The binder covers an acidic, partly hydrophobic surface on a carrier domain-containing protein from Actinomycetes. Leucines on a helix and valines in nearby loops form the nonpolar part, and aspartates and glutamates lie around them. The binder is a 124-residue nanobody, numbered sequentially rather than by an antibody scheme. All structures and binding effects here are computed, not measured.

Target sequence: MSSDVTHTPVGAVTGGIAGEVTLADVLDVVGTILGIEDRVGTFDAATPLFGTLPELDSLAVLELLTALEDRFGITVEDDEVTGGLLETAGTLHEFVRARTR

Starting nanobody: EVQLVESGGGLVKPGGSLRLSCAASGFTFSSYTMAWFRQAPGKEREFVSAIIRVDNTFYADSVKGRFTISRDNAKNSLYLQMNSLRAEDTAVYYCAATSKGSVRYILSLAMDYWGQGTLVTVSS

Backbone model:
Amino acid sequence: MSSDVTHTPVGAVTGGIAGEVTLADVLDVVGTILGIEDRVGTFDAATPLFGTLPELDSLAVLELLTALEDRFGITVEDDEVTGGLLETAGTLHEFVRARTR
Amino acid sequence: EVQLVESGGGLVKPGGSLRLSCAASGFTFSSYTMAWFRQAPGKEREFVSAIIRVDNTFYADSVKGRFTISRDNAKNSLYLQMNSLRAEDTAVYYCAATSKGSVRYILSLAMDYWGQGTLVTVSS
């Protein structure tokens, strides 16, 4: 992040290089796919996802990952769908960011 | 040369159980994602369940907790155990397979191969 000077152009915290997918970008997709747009604003990188969110069941996992493929132009292989990928919002964010470069 | 042949459909009362089988040939079974779809008369074909190469399983909300997908790589066979059947489960059930690795193909009607279907009727 920018522990930024006061002239930073956005009010939201940005933790990456300009143009990179942010946690907020990923959480927008999570909120849309799971129908929890009103709740994802309270999430941070440590927020547990799979196993904690009742909305994130096995079908929702597939729908979410497909939506991430579409929105960010990445490919998620079926054998990458393991317990660690969706452990937290942060792990999901890093997964997406690593594949968008 | 690729064949997917479903069996085990039939007439069952609400609350009953059926076990569907799909015999596969013509491809390396263990390296494919296998899925069940179903189609009720006059409706679109819809996703039911899938099992991927690492044996992770996925279920439509409408069947979660009632249906169990499994496979036996030694017999090149896919199974769907259907418990607590309801009238809305009445459909032709299709076995499907894809070698494509992206998760987008699991929920898609763009599977590489399809069986001919087996009819399940849930009725009093």

In the starting model, the binder's CDR3 makes backbone hydrogen bonds from G101 to target D78 and from V103 to target V76. Its R104 forms salt bridges with target E69 and D70, while its I106 and L107 rest against target L62. From CDR2, R53 pairs with target D78 and D79, and F58 lies against target S58, L62 and V81. This design is the first running best.

I to Q at position 52, G to H at position 101 and R to I at position 104: predicted to be unfavorable for binding. In the running best, binder I52 and G101 both contact target D78, and R104 pairs with target E69 and D70. The variant cannot be placed reliably, so its new contacts are unknown. Isoleucine cannot form arginine's salt bridges, which is one plausible cost among the three mutations.

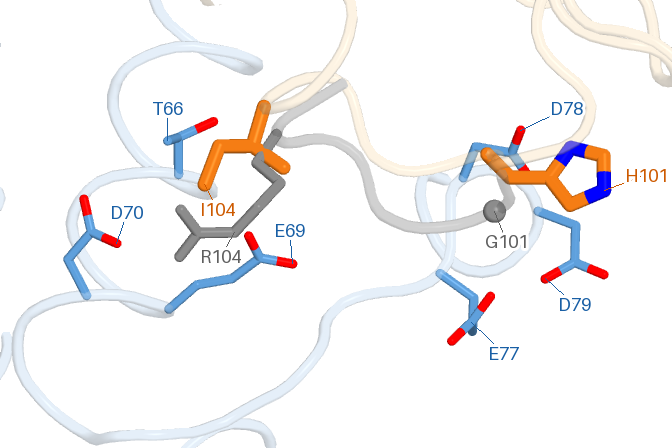
R to I at position 104 and G to H at position 101, overlaid on the earlier pose, with old side chains gray, new ones orange and target residues, including E69, D70 and D78, blue. Throughout, dashed lines are the polar contacts of just the one model drawn; the text follows the consensus of the predictions, so the two can differ.

The binder is modified through F to V at position 58 and Y to W at position 59, and its predicted affinity falls. Binder F58 originally touches target S58, L62 and V81, and the backbone of binder Y59 hydrogen-bonds to target S58. No dependable arrangement emerges for the variant. Valine may be too short to replace the ring, though the bulkier tryptophan could also contribute.

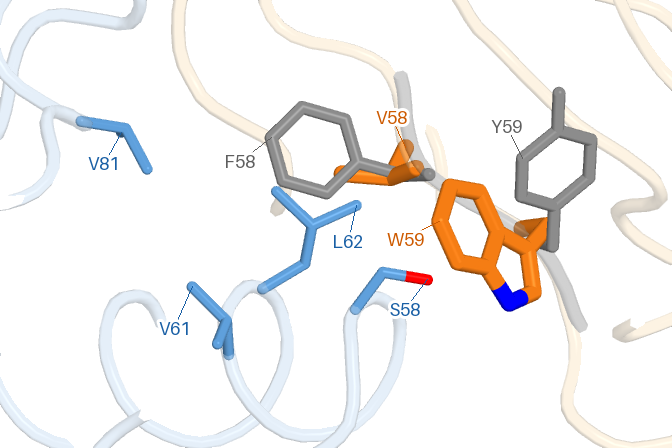
F to V at position 58 and Y to W at position 59, overlaid on the earlier pose near target S58, L62 and V81.

Combining F to G at position 58 with Y to N at position 59 seems to diminish modelled affinity. The same contacts around target S58 and L62 are at stake, and the model does not settle on what replaces them. Both aromatic rings are gone, which probably removes nonpolar cover and may loosen this stretch of the binder.

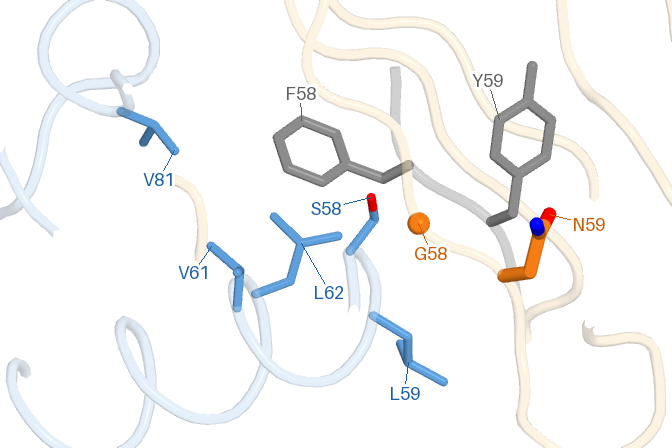
F to G at position 58 and Y to N at position 59, beside target S58, L59, L62 and V81.

V to W at position 103 and I to F at position 106: unfavorable in the prediction. Binder V103 sits against target L65, V76 and D78, and binder I106 against target L62. The variant's placement is uncertain. Large rings may crowd this patch and disturb the backbone hydrogen bond to target V76.

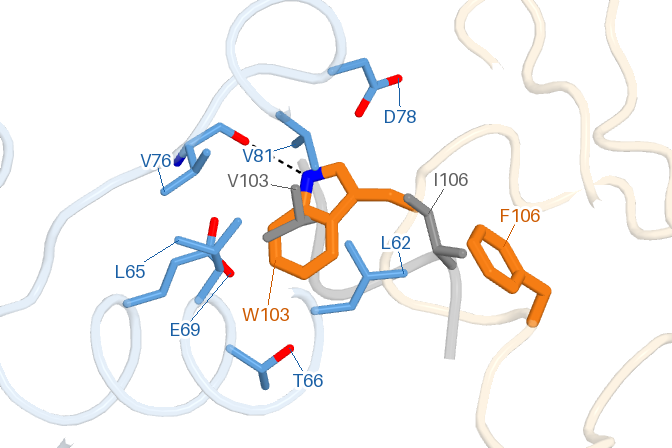
V to W at position 103 and I to F at position 106, with target L62, L65, V76 and D78.

With I to K at position 52 and R to N at position 104, the binder's computed affinity drops. Binder I52 leans on target D78, so a lysine might be expected to find a partner there, but no trustworthy complex supports that idea. Asparagine is short and neutral, and presumably gives up the attraction of binder R104 to target E69 and D70.

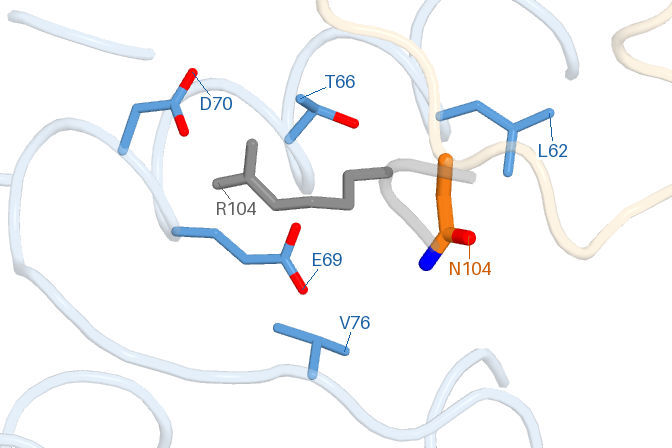
R to N at position 104, with target T66, E69 and D70.

Pairing F to E at position 58 with V to Y at position 103 appears to weaken predicted binding. Both original residues meet nonpolar target side chains, F58 at L62 and V81, and V103 at L65 and V76. The new contacts are unresolved. Glutamate brings negative charge toward an acidic target, and tyrosine may need more room than valine leaves.

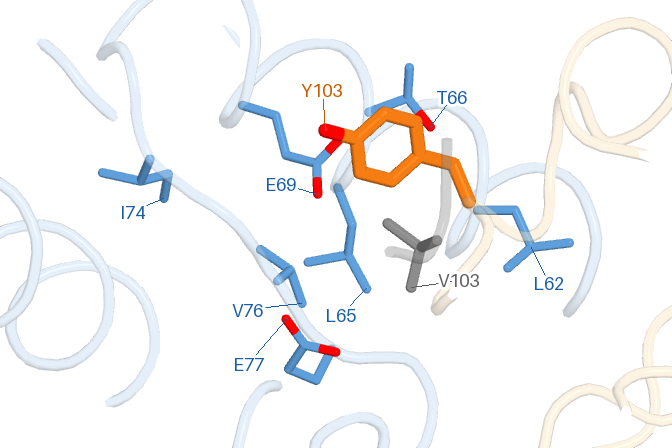
V to Y at position 103, superimposed on the earlier pose among target L65, E69, I74 and V76.

T to N at position 33 and G to S at position 101: computed as unfavorable. Binder T33, in CDR1, hydrogen-bonds to target D78, as does the backbone of binder G101. The variant has no well-defined position on the target. The geometry around D78 may be disturbed, but the contacts do not show which mutation matters.

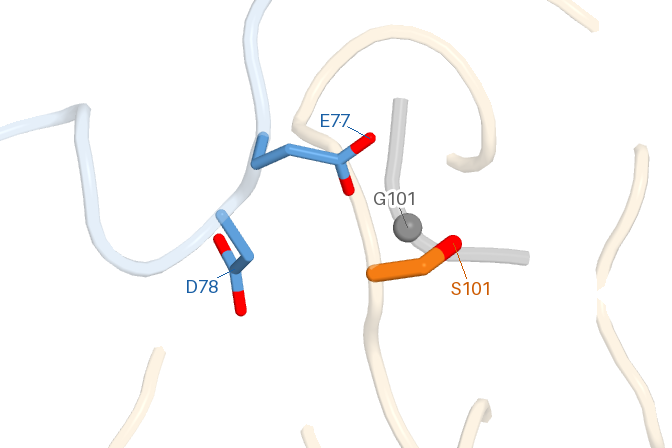
G to S at position 101, next to target E77 and D78.

The binder takes S to Y at position 102, V to I at position 103 and R to E at position 104, and its expected affinity declines. In the running best, binder S102 and R104 both engage target E69, while V103 lies along target V76. No reliable geometry is available afterward. Reversing the charge opposite target E69 and D70 is a likely penalty, although the two larger neighbors may add to it.

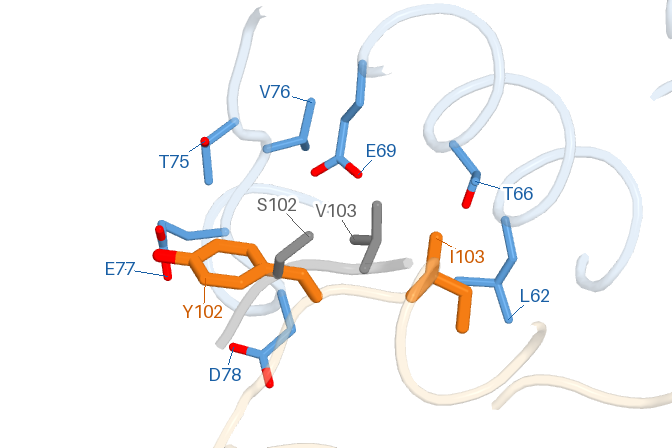
V to I at position 103 and S to Y at position 102, set on the earlier pose near target E69, V76 and D78.

T to S at position 33, together with S to M at position 102, seems to reduce computed affinity. These binder residues originally hydrogen-bond to target D78 and E69, respectively. Where the variant sits is unclear. Serine retains a hydroxyl at position 33, whereas methionine removes the one at 102, so losing the bond to E69 is a reasonable suspicion.

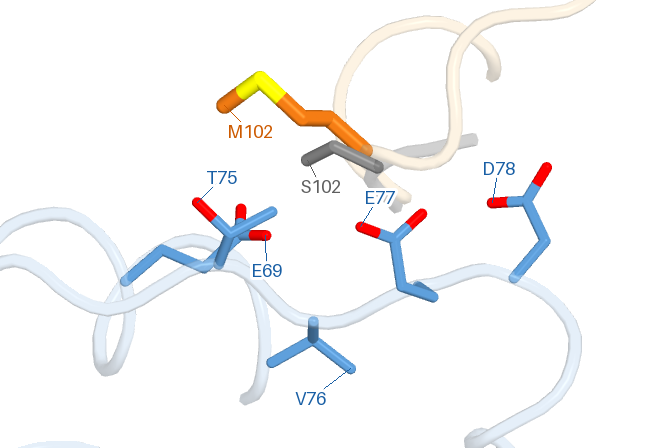
S to M at position 102, with target E69, T75, V76 and E77.

I to K at position 52, V to R at position 103 and R to Y at position 104: modelled as unfavorable. The mutations replace the side chains that meet target D78, the L65 and V76 patch, and the E69 and D70 pair, and no convincing complex results. The binder gains net positive charge, which suggests that charge alone is not enough on this acidic surface.

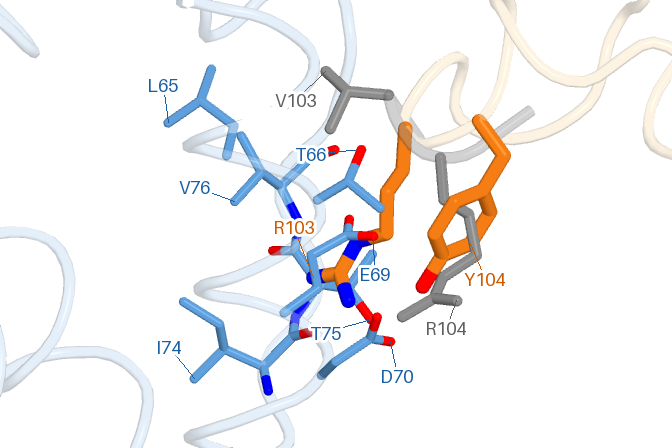
V to R at position 103 and R to Y at position 104, overlaid on the earlier pose by target L65, E69, D70 and V76.

After I to A at position 52, F to E at position 58 and S to K at position 102, predicted affinity goes down. The old side chains touch target D78, L62 and E69, respectively, and the new ones cannot be located with confidence. Any attraction between lysine and E69 may be outweighed by the loss of nonpolar bulk in CDR2.

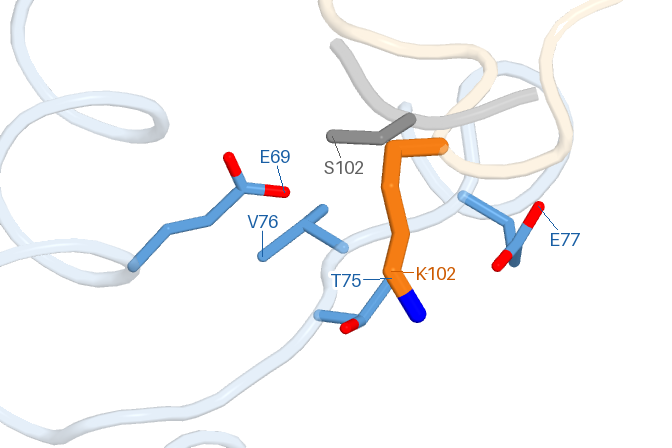
S to K at position 102, placed on the earlier pose near target E69, T75, V76 and E77.

I to F at position 52 with F to M at position 58 appears to lower modelled affinity. Both positions stay hydrophobic, yet the earlier contacts with target D78 and with S58, L62 and V81 give way to an uncertain fit. Shape may therefore matter here as well as nonpolar character.

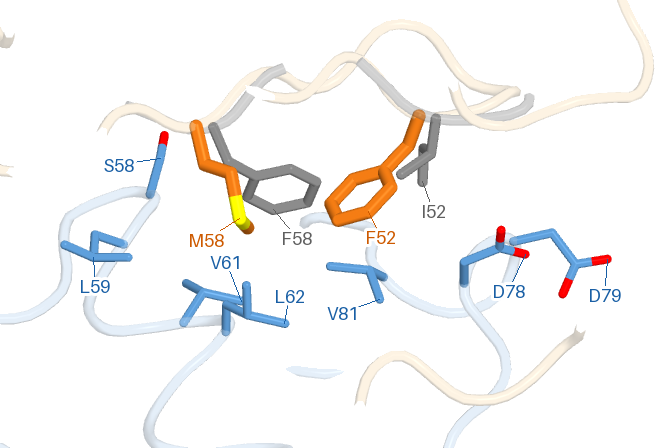
F to M at position 58 and I to F at position 52, with target S58, L62, D78 and V81.

I to L at position 52, G to S at position 101 and L to R at position 107: predicted to be favorable. Binder L52 rests on target D78 as isoleucine does. Binder S101 keeps the backbone bond to D78 and adds a hydrogen bond to target E77. Binder R107 still lies against target L59 and L62 but loses the contact with E63, and shows no salt bridge. Elsewhere, binder R53 loses its pairing with target D79, and binder K64 and V103 no longer press against target D57 and D78, respectively.

The new bond to E77 may help, but the same serine also appears in a losing variant, alongside asparagine at position 33, so the gain belongs to the set. All three mutations carry forward into the new running best.

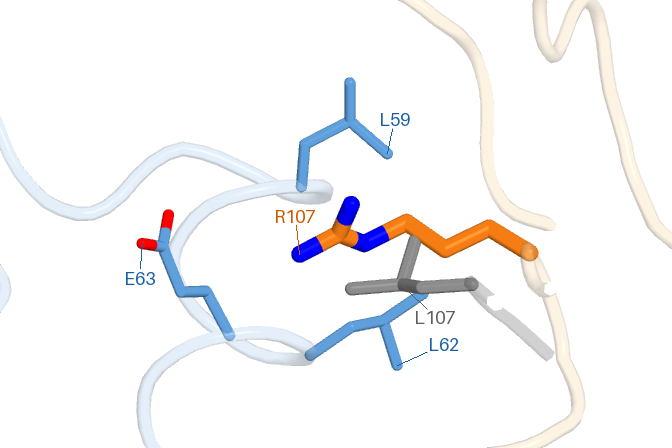
L to R at position 107, beside target L59, L62 and E63.

The binder is altered through S to R at position 101 and V to M at position 103, and its predicted affinity falls sharply. In the running best, binder S101 bonds to target E77 and D78, and binder V103 fits against target L65 and V76. The variant yields no credible docking. The longer methionine may disrupt that fit, or arginine may be hard to accommodate, and this variant alone cannot separate the two.

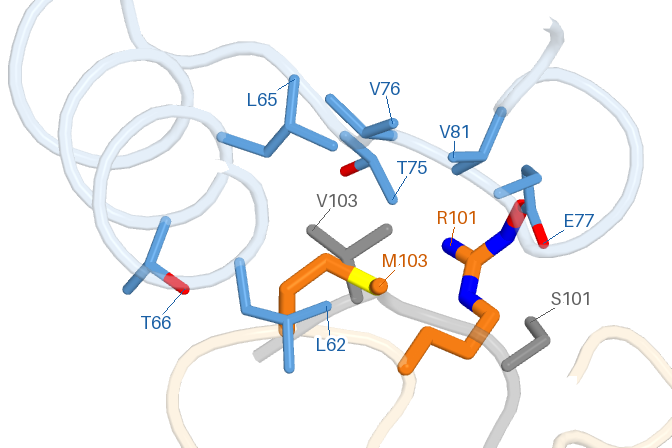
V to M at position 103 and S to R at position 101, with target L65, V76 and E77.

F to Y at position 58 with S to R at position 101 seems to enhance computed affinity. Binder F58 touches only target L62 in the running best, while Y58 touches target S58 too. Binder R101 preserves the backbone bond to target D78, lies along E77, and replaces serine's hydrogen bond with salt bridges to E77, D78 and D79. Binder R53 also regains target D79.

A long, positive side chain suits this acidic run, though tyrosine may share the credit. Since R101 is also in the preceding variant, suspicion for that loss shifts toward methionine at position 103. Y58 and R101 join the running best.

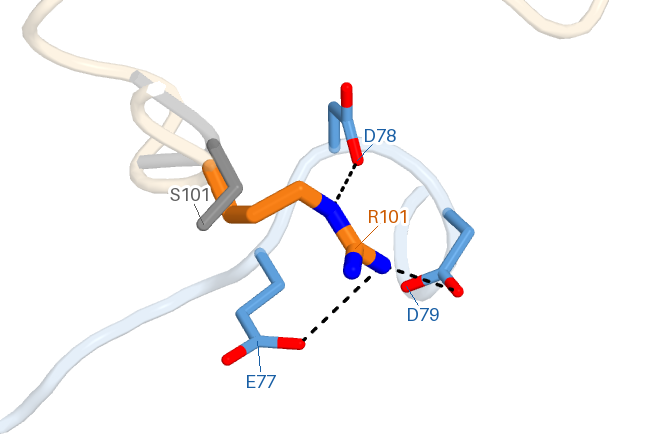
S to R at position 101, with target E77, D78 and D79.

A to D at position 110 and M to Q at position 111: favorable by computation. Neither CDR3 position makes a lasting contact with the target before or after, and the salt bridge from binder R53 to target D79 disappears again. The contacts do not explain the gain, although an indirect effect on the loop's shape is possible. Both mutations are kept in the running best.

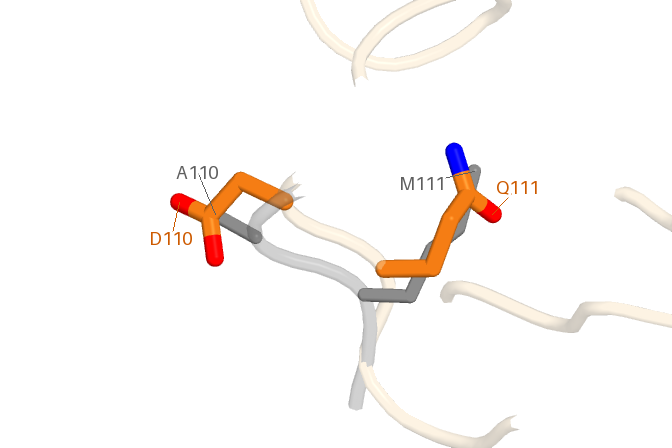
A to D at position 110 and M to Q at position 111, with no target residue near enough to draw.

With L to K at position 52 and R to Y at position 104, the binder's expected affinity drops steeply. In the running best, binder L52 touches target D78, and binder R104 lies against target T66 and E69 while pairing with E69 and D70. The variant's binding mode is unresolved. Tyrosine cannot supply those salt bridges, and lysine may be a poor substitute for a branched nonpolar residue. Neither mutation is kept.

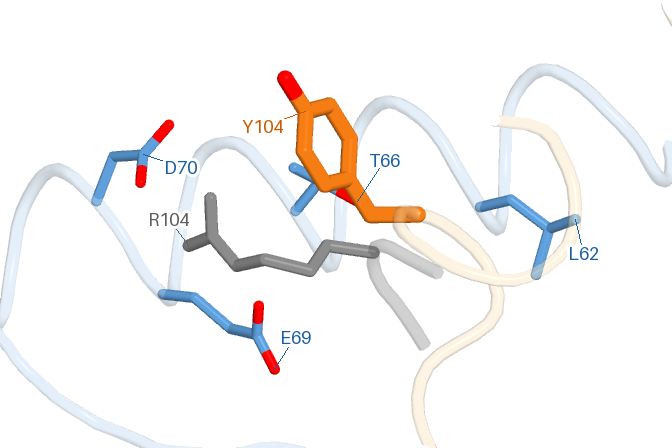
R to Y at position 104, superimposed on the earlier pose near target T66, E69 and D70.

The best design overall carries I to L at position 52, F to Y at position 58, G to R at position 101, L to R at position 107, A to D at position 110 and M to Q at position 111. It is predicted to bind far better than the starting nanobody, with moderate confidence in the modelled interface.

Final nanobody: EVQLVESGGGLVKPGGSLRLSCAASGFTFSSYTMAWFRQAPGKEREFVSAILRVDNTYYADSVKGRFTISRDNAKNSLYLQMNSLRAEDTAVYYCAATSKRSVRYIRSLDQDYWGQGTLVTVSS

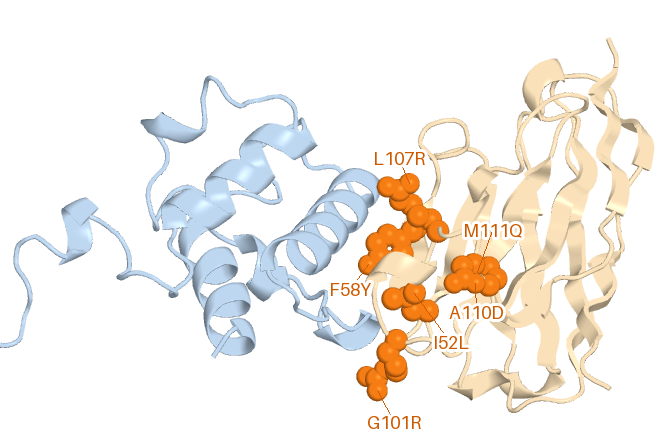
The whole final complex, with the target pale blue, the binder pale orange and the side chains that differ from the start as orange spheres.

Against this target, the predictions favor positive charge placed directly opposite the acidic clusters: binder R101 at target E77, D78 and D79, binder R53 at target D78, and binder R104 at target E69 and D70. Between the CDR3 arginines they favor small residues, with S102 hydrogen-bonding to target E69 and V103 fitting against target L65 while pairing its backbone with target V76. Target L62 is covered by an aromatic ring at binder position 58, together with I106 and R107. Leucine or isoleucine suits binder position 52. D110 and Q111 are favored as a pair, for reasons the contacts leave open.

The predictions disfavor variants that remove binder R104, enlarge positions 102 or 103, take the ring from position 58, change T33, or put a polar, tiny or aromatic residue at position 52. Each of these changes is tested only alongside others, so they are patterns across variants rather than isolated effects.